# Minibinder mutations against microsporidian eIF1A

The target is eukaryotic translation initiation factor 1A from Microsporidia.

Target sequence: MGGRRRNKQNVDRPLTFADGKETVYGQIVAPLGQGQFTVNCSDSVTRIAKIRGSLYKTVWIGPNDIVLLSLREGNPNRADIELKYMPKEIKILKDNDYIEDTFTSGDPNGVKIDFDQI

Starting binder: SPGGMSPEELIAALREIMANLEMPHVVRYFYNIAIRALERADGSVAKALEILRKALRRAPDLPQEVKDALRAVIAAQ

Predicted starting complex, target first:
């Protein structure tokens, strides 16, 4: 089927999906310093998220990166960044409609996005 | 609004659907996201319905029972 679709592939780690209850997806808007970031989340909430210490030394996180967030009970505007998704993982998330194409190129700071497009 | 469910009533309906029907993980994710939208301080019914409509469009292999339950909730608004 489709000759350009060879991206069913090896992922170095099992893909982790958000459950929409304790975890959501997010796109990094801007760093705030001290391992904290403004993040637009897949539940349409903007949060301040802090990178986990073990992750801090492992990956570089910058604007537009896609991350998995764990939500804090009792403080719904704060979250922890659990991992950063790799390009192959992002493609799988998009192909299965967990995140939208416009989500990764979305509107972190006022760029107009048509959310009803196909 | 008159004739529609309150955010609390809609949350209860969605949770009842999730408890009584098996559904793919991607659909359960969207139900949970819709419930989170309803639980915000401004209780966005319109946003929750948008999320549920997206779930219907993006998961065409949903069991018919799940589709019918979703459509009934959306139509009640």
């Amino acid at each position: 089927m489709g000759g350009r679709r060879r991206n069913k592939q090896n992922v170095d780690r099992p893909l982790t999906f958000a459950d929409g209850k304790e975890t959501v997806y997010g796109q990094i808007v801007a760093p705030l310093g001290q391992g904290q970031f403004t993040v637009n989340c897949s539940d349409s909430v903007t949060r301040i998220a802090k990178i986990r210490g073990s992750l801090y030394k492992t990956v570089w996180i910058g604007p537009n990166d896609i991350v998995l967030l764990s939500l804090r009970e009792g403080n719904p505007n704060r979250a922890d960044i659990e991992l950063k998704y790799m390009p192959k993982e992002i493609k799988i998330l998009k192909d299965n409609d967990y995140i939208e194409d416009t989500f990764t190129s979305g509107d972190p700071n006022g760029v107009k996005i048509d959310f009803d497009q196909i | 609004s008159p004739g529609g469910m309150s955010p609390e009533e809609l949350i209860a309906a969605l949770r009842e659907i999730m408890a009584n029907l098996e559904m793919p993980h991607v659909v359960r994710y969207f139900y949970n996201i819709a419930i989170r939208a309803l639980e915000r301080a401004d209780g966005s019914v319109a946003k929750a319905l948008e999320i549920l409509r997206k779930a219907l469009r993006r998961a065409p292999d949903l069991p018919q029972e799940v589709k019918d339950a979703l459509r009934a909730v959306i139509a009640a608004q």

Every structure and binding outcome here comes from computation rather than experiment.

## 1. Y29->I

The starting binder is the first template, meaning the best design so far. Its Y29, on helix 2, rests against target A18, D19, G20, Y25 and Y98 and hydrogen-bonds to S42. There is reason to expect that Y29->I makes binding much weaker. The mutant cannot be placed reliably on the target, probably because isoleucine lacks both the broad ring and the hydroxyl.

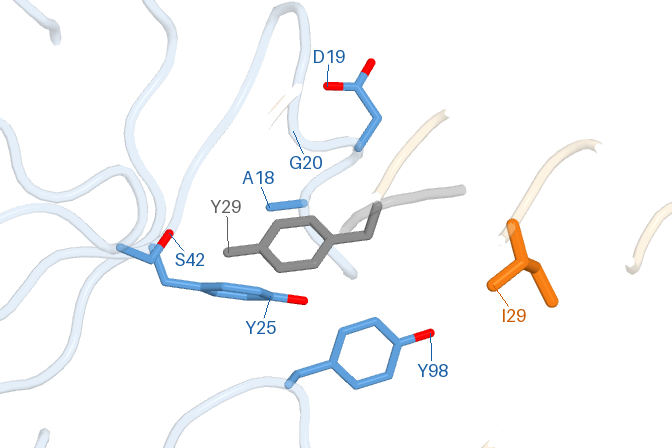
Y29->I laid onto the template's pose, with the old side chain gray, the new one orange and target A18, D19, G20, Y25, S42 and Y98 blue. Each close-up shows one of several predicted models, with close polar atoms joined by dashes; the text follows the consensus of the predictions, so the two can differ.

## 2. Y29->P

Proline replaces the same tyrosine, which spans target A18 to G20, S42 and Y98. With Y29->P, the complex is predicted to form far less readily. No dependable binding mode emerges. Proline cannot supply the tyrosine's contacts and may also distort helix 2.

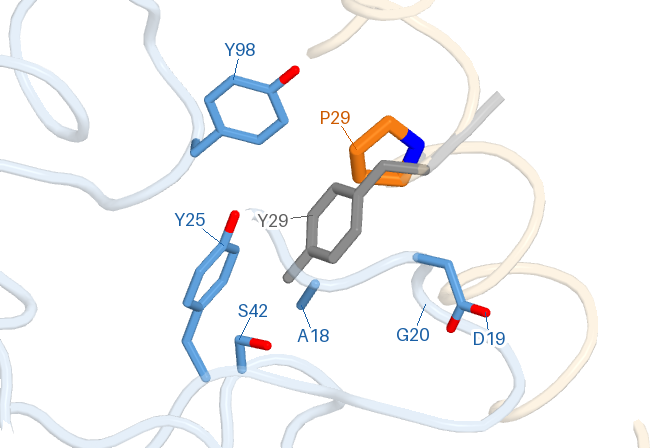
Y29->P laid onto the template's pose, near target Y25, S42 and Y98.

## 3. Y29->S

Serine puts a small hydroxyl-bearing side chain where tyrosine bonds to target S42. The Y29->S mutant looks like a far worse binder than the template in the prediction. Its placement is uncertain, suggesting that a hydroxyl is of little use without the ring's reach and bulk.

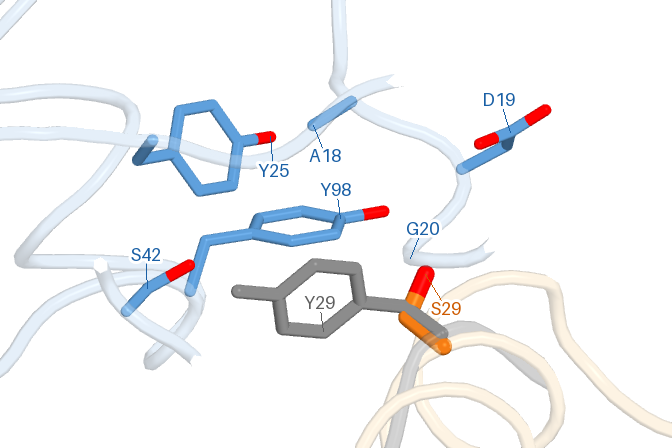
Y29->S laid onto the template's pose, near target G20, S42 and Y98.

## 4. R36->M

Binder R36, on helix 2, forms a salt bridge with target D43 and hydrogen-bonds to the K21 backbone, although the target's positive R47 is close. Given R36->M, the model expects greatly diminished binding. It finds no convincing arrangement for the pair. Losing the polar contacts likely outweighs any relief from repulsion.

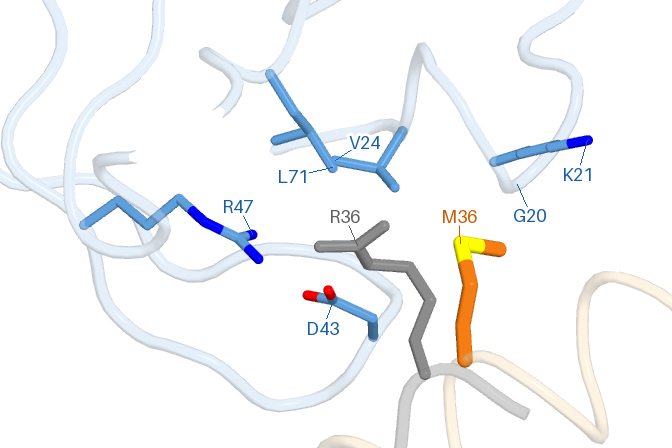
R36->M laid onto the template's pose, near target K21, D43 and R47.

## 5. N32->R

Binder N32, on helix 2, hydrogen-bonds to the target's D19 backbone and lies against G20 and K21. N32->R is expected to make binding much weaker. The resulting complex is too uncertain to assign contacts. Arginine may be too long for a spot where a short amide meets the backbone.

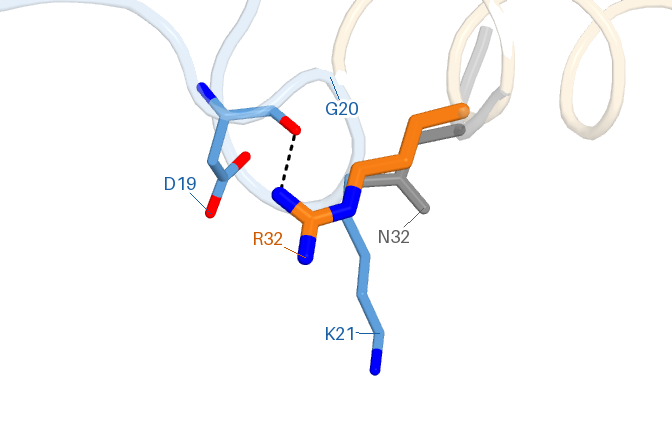
N32->R beside target D19, G20 and K21.

## 6. R36->Y

Tyrosine replaces the arginine that links the binder to target K21 and D43. If the binder undergoes R36->Y, the complex is predicted to form much less readily. Again there is no reliable placement. As with methionine, a neutral side chain seems unable to stand in for the charged one.

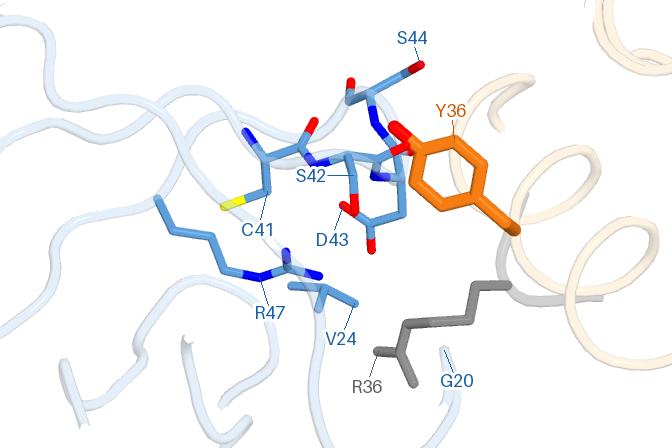
R36->Y laid onto the template's pose, near target S42, D43 and R47.

## 7. R40->K

R40 sits in a binder loop and only grazes target D43, S44 and V45. In the prediction, the R40->K mutant looks like neither a better nor a worse binder than the template. Lysine hydrogen-bonds to the target's S44 backbone, but this peripheral contact apparently adds little. The starting binder remains the template.

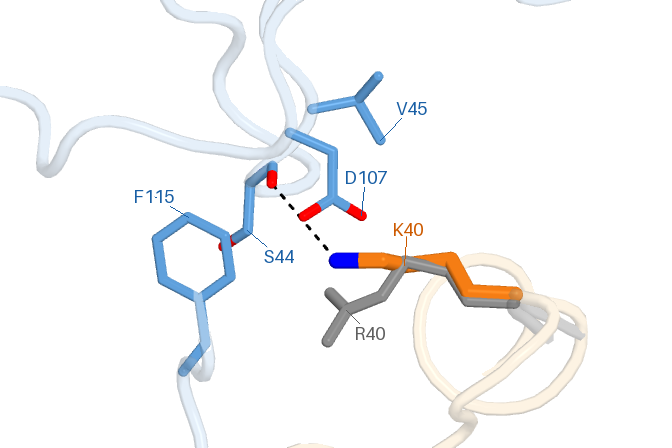
R40->K near target S44 and V45, with the old binder laid onto the new pose.

## 8. F30->K

Binder F30, on helix 2, leans on target D97. Given F30->K, the model expects greatly improved binding. Lysine keeps that contact and adds a hydrogen bond to the D97 backbone, while binder H25 now meets target Y98. A flexible, positive side chain probably suits this acidic spot better than a nonpolar ring. This mutant becomes the template.

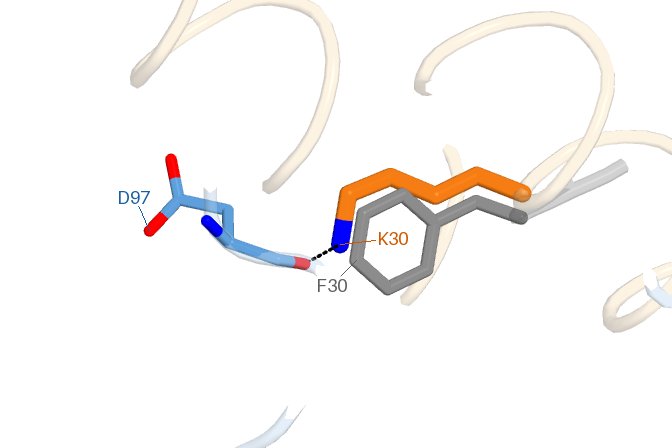
F30->K beside target D97.

## 9. K30->Y

Tyrosine replaces the new lysine, which touches target D97 and bonds to its backbone. There is reason to expect that K30->Y makes binding weaker. Tyrosine retains the backbone bond but loses the packing, while binder R36 picks up target L71. The hydrogen bond alone thus seems insufficient, pointing to lysine's charge or fit. K30 stays.

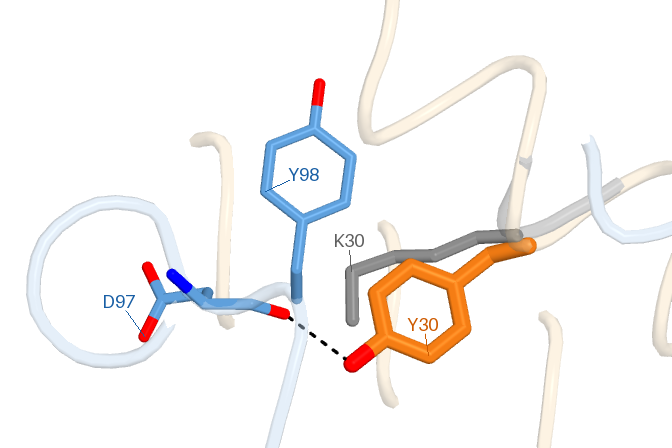
K30->Y beside target D97 and Y98.

## 10. N32->E

Glutamate replaces the asparagine that bonds to the target's D19 backbone. With N32->E, the complex is predicted to form far less readily. E32 still touches target G20 and K21, but the hydrogen bond is gone. Likely reasons are that a carboxylate cannot donate that bond and that it brings negative charge near D19.

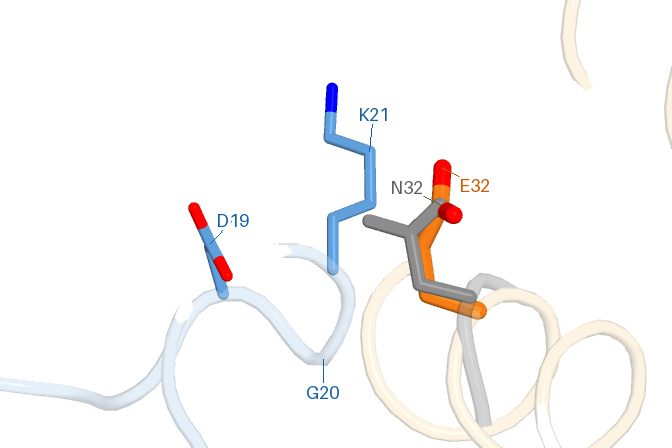
N32->E beside target D19, G20 and K21.

## 11. A59->H

A59, in the binder loop after helix 3, has no consistent contact with the target. The A59->H mutant is modelled as a better binder than the template. Histidine reaches target D97, resting against it and forming a hydrogen bond. The larger, polar side chain plausibly spans a gap that alanine leaves open. H59 joins K30 in the template.

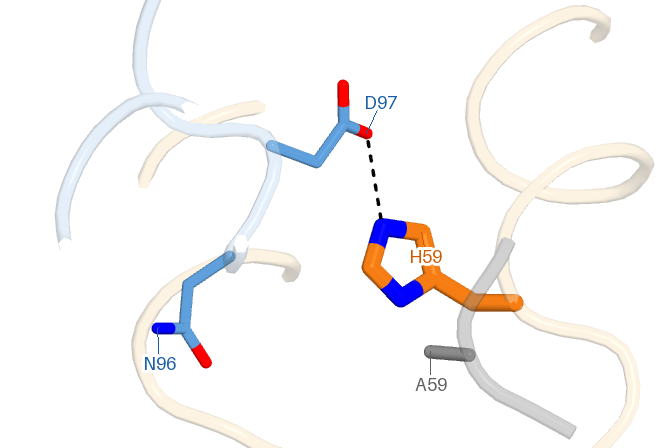
A59->H beside target N96 and D97.

## 12. R58->K

Binder R58, on helix 3, lies against target D97 and forms salt bridges with D97 and E100. R58->K is expected to make binding neither stronger nor weaker. Lysine keeps the D97 contacts and drops the E100 bridge, which therefore seems dispensable at this position. The template retains R58.

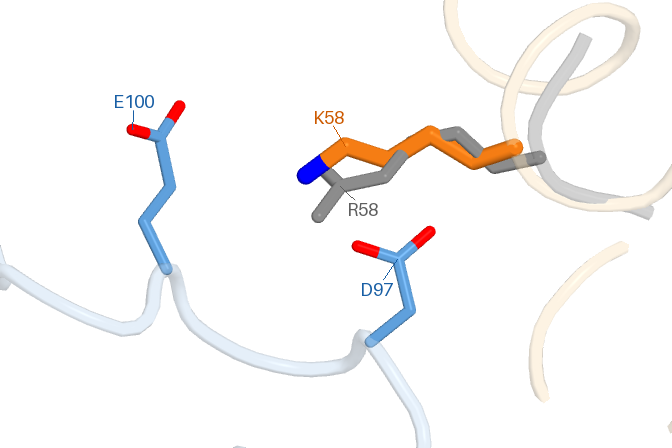
R58->K beside target D97 and E100.

## 13. K54->R

Binder K54, also on helix 3, forms a salt bridge with target E100. After K54->R, the complex is predicted to form about as readily. Arginine bridges to target D97 instead and rests on E100, while binder V26 and H59 lose their packing against D97. The gains and losses may cancel, and K54 stays.

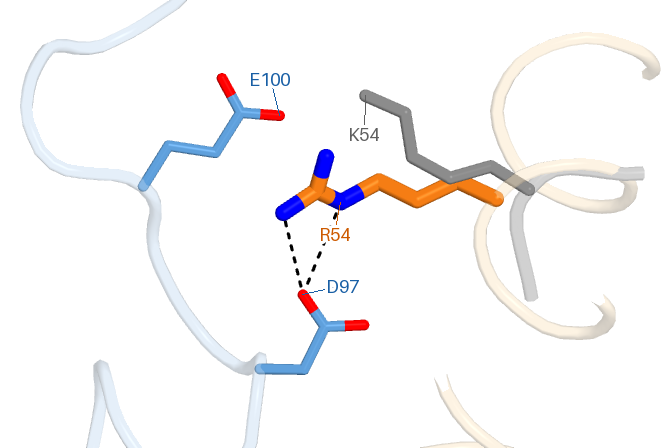
K54->R beside target D97 and E100.

## 14. Y31->L

Binder Y31 is on helix 2 but makes no lasting target contact. Given Y31->L, the model expects improved binding. Leucine makes none either, so the contacts do not explain the gain, though an effect on the binder's own fold is possible. L31 is carried forward with K30 and H59.

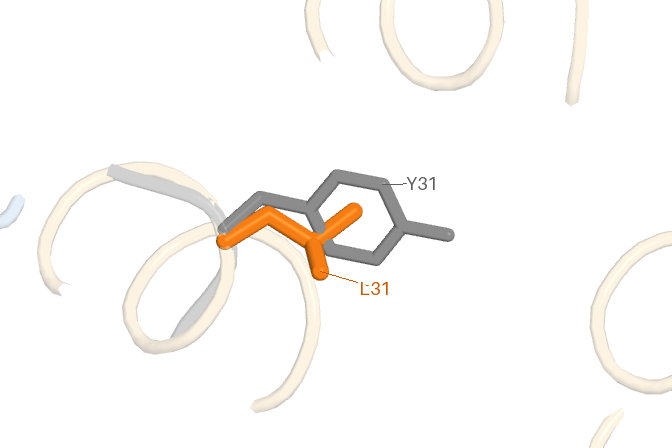
Y31->L, with no target residue near enough to be drawn.

## 15. V26->L

Binder V26, on helix 2, nestles against target D97 and Y98, with a backbone hydrogen bond to Y98. There is reason to expect that V26->L makes binding weaker. Leucine touches both residues but loses that bond. Binder H25 also loses its packing on target Y98, K30 its bond to the D97 backbone, and N32 its contact with K21. The extra bulk may nudge the helix out of position.

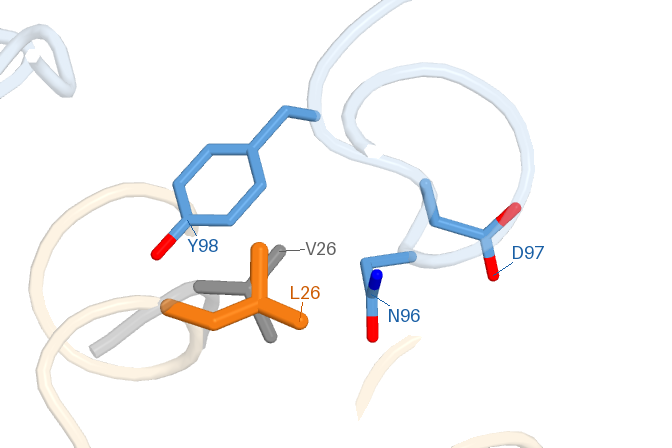
V26->L beside target N96, D97 and Y98.

## 16. N32->K

Lysine replaces the asparagine that lies along target D19, G20 and K21. If the binder undergoes N32->K, the complex is predicted to form less readily. K32 keeps only the G20 contact, while binder R36 gains one with target L71. Longer side chains of either charge fare worse here, suggesting that the short amide's fit to the backbone matters most.

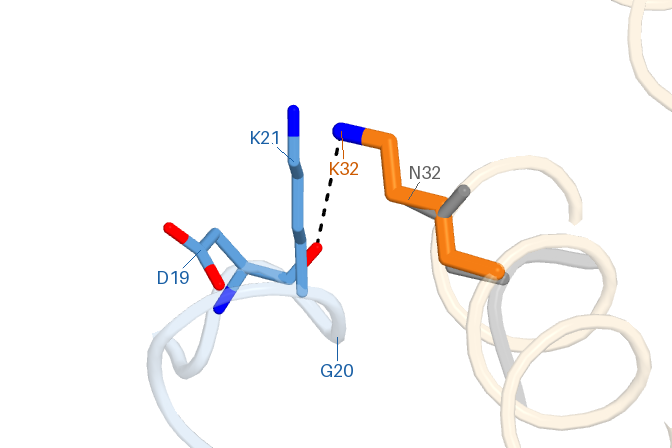
N32->K beside target D19, G20 and K21.

## 17. H25->V

Binder H25, on helix 2, sits against target Y98 and hydrogen-bonds to it. The H25->V mutant looks like a worse binder than the template in the prediction. Valine hardly reaches Y98, and binder V26 loses contact with target D97. Histidine's reach and polarity probably help to seat this end of the helix.

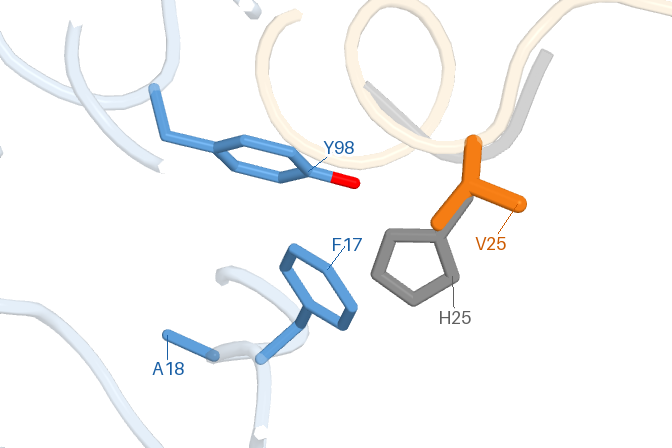
H25->V near target F17, A18 and Y98.

## 18. K47->T

Binder K47, on helix 3, only brushes target S44. Given K47->T, the model expects essentially unaltered binding. Threonine has no consistent target contact, and binder R58 gains a salt bridge with target E100. Position 47 seems too peripheral to matter much, and the template keeps K47.

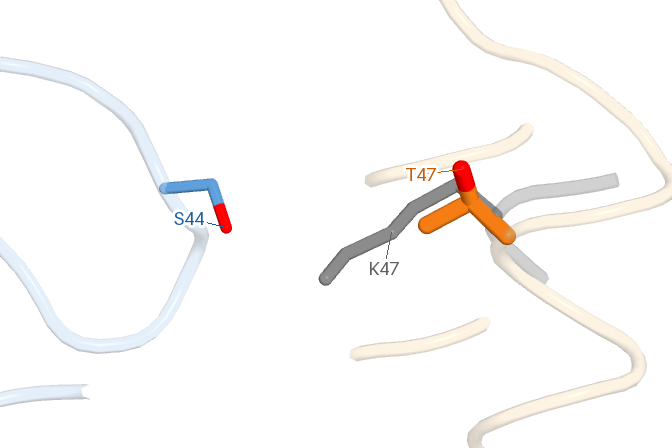
K47->T near target S44.

## 19. Y29->I

This mutation is now made on the template carrying K30, L31 and H59, where Y29 still contacts target A18, D19, G20, Y25, S42 and Y98. Y29->I is expected to make binding much weaker. As before, the mutant has no trustworthy placement, so the gains elsewhere apparently cannot make up for the tyrosine.

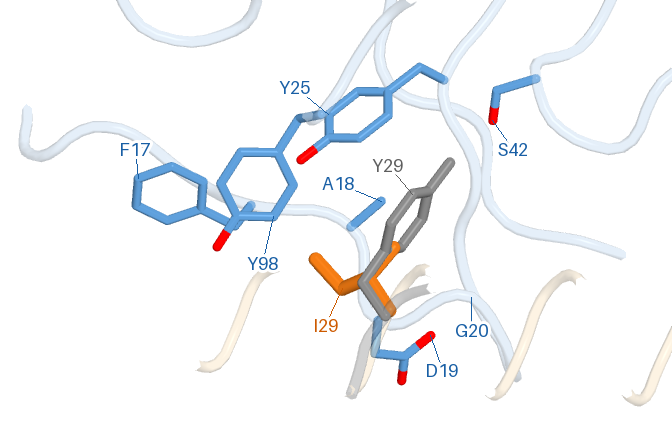
Y29->I laid onto the current template's pose, near target A18, D19, G20, Y25, S42 and Y98.

## Final design

The best design of the series carries F30->K, Y31->L and A59->H. It has a confidently modelled interface and is predicted to bind far better than the starting binder.

Final binder: SPGGMSPEELIAALREIMANLEMPHVVRYKLNIAIRALERADGSVAKALEILRKALRRHPDLPQEVKDALRAVIAAQ

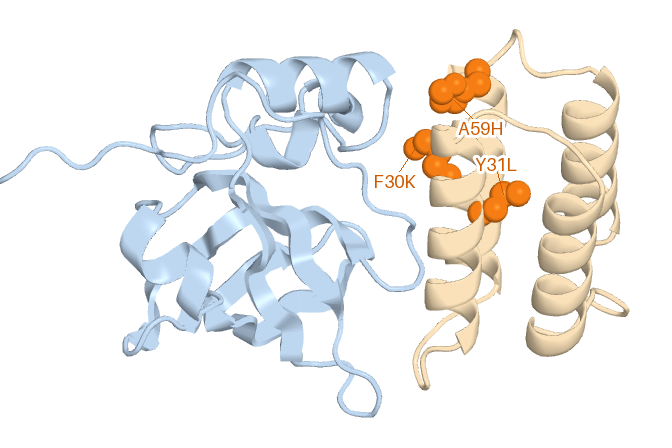
The whole final complex, with the target pale blue, the binder pale orange and the side chains from F30->K, Y31->L and A59->H as orange spheres.

## What this target wants from a binder

The predictions favor a helix that joins the target's A18 to K21 loop, S42 and D43, and D97 and Y98. On binder helix 2, they favor tyrosine at 29 for broad packing and a bond to target S42, asparagine at 32 for the D19 backbone, and arginine at 36 for D43 and the K21 backbone. Histidine at 25 and a compact valine at 26 suit target Y98.

Around the target's acidic D97 and E100, they favor positive or hydrogen-bonding side chains: lysine at 30, which forms a salt bridge with D97 in the final design, histidine at 59, and either lysine or arginine at 54 and 58. Leucine is preferred to tyrosine at binder position 31 for reasons the contacts leave open, while positions 40 and 47 tolerate the mutations tried.

The changes to avoid in the binder, by these predictions, are smaller nonaromatic residues at 29, longer charged ones at 32, neutral replacements at 36, aromatic rings at 30, extra bulk at 26 and a short nonpolar side chain at 25.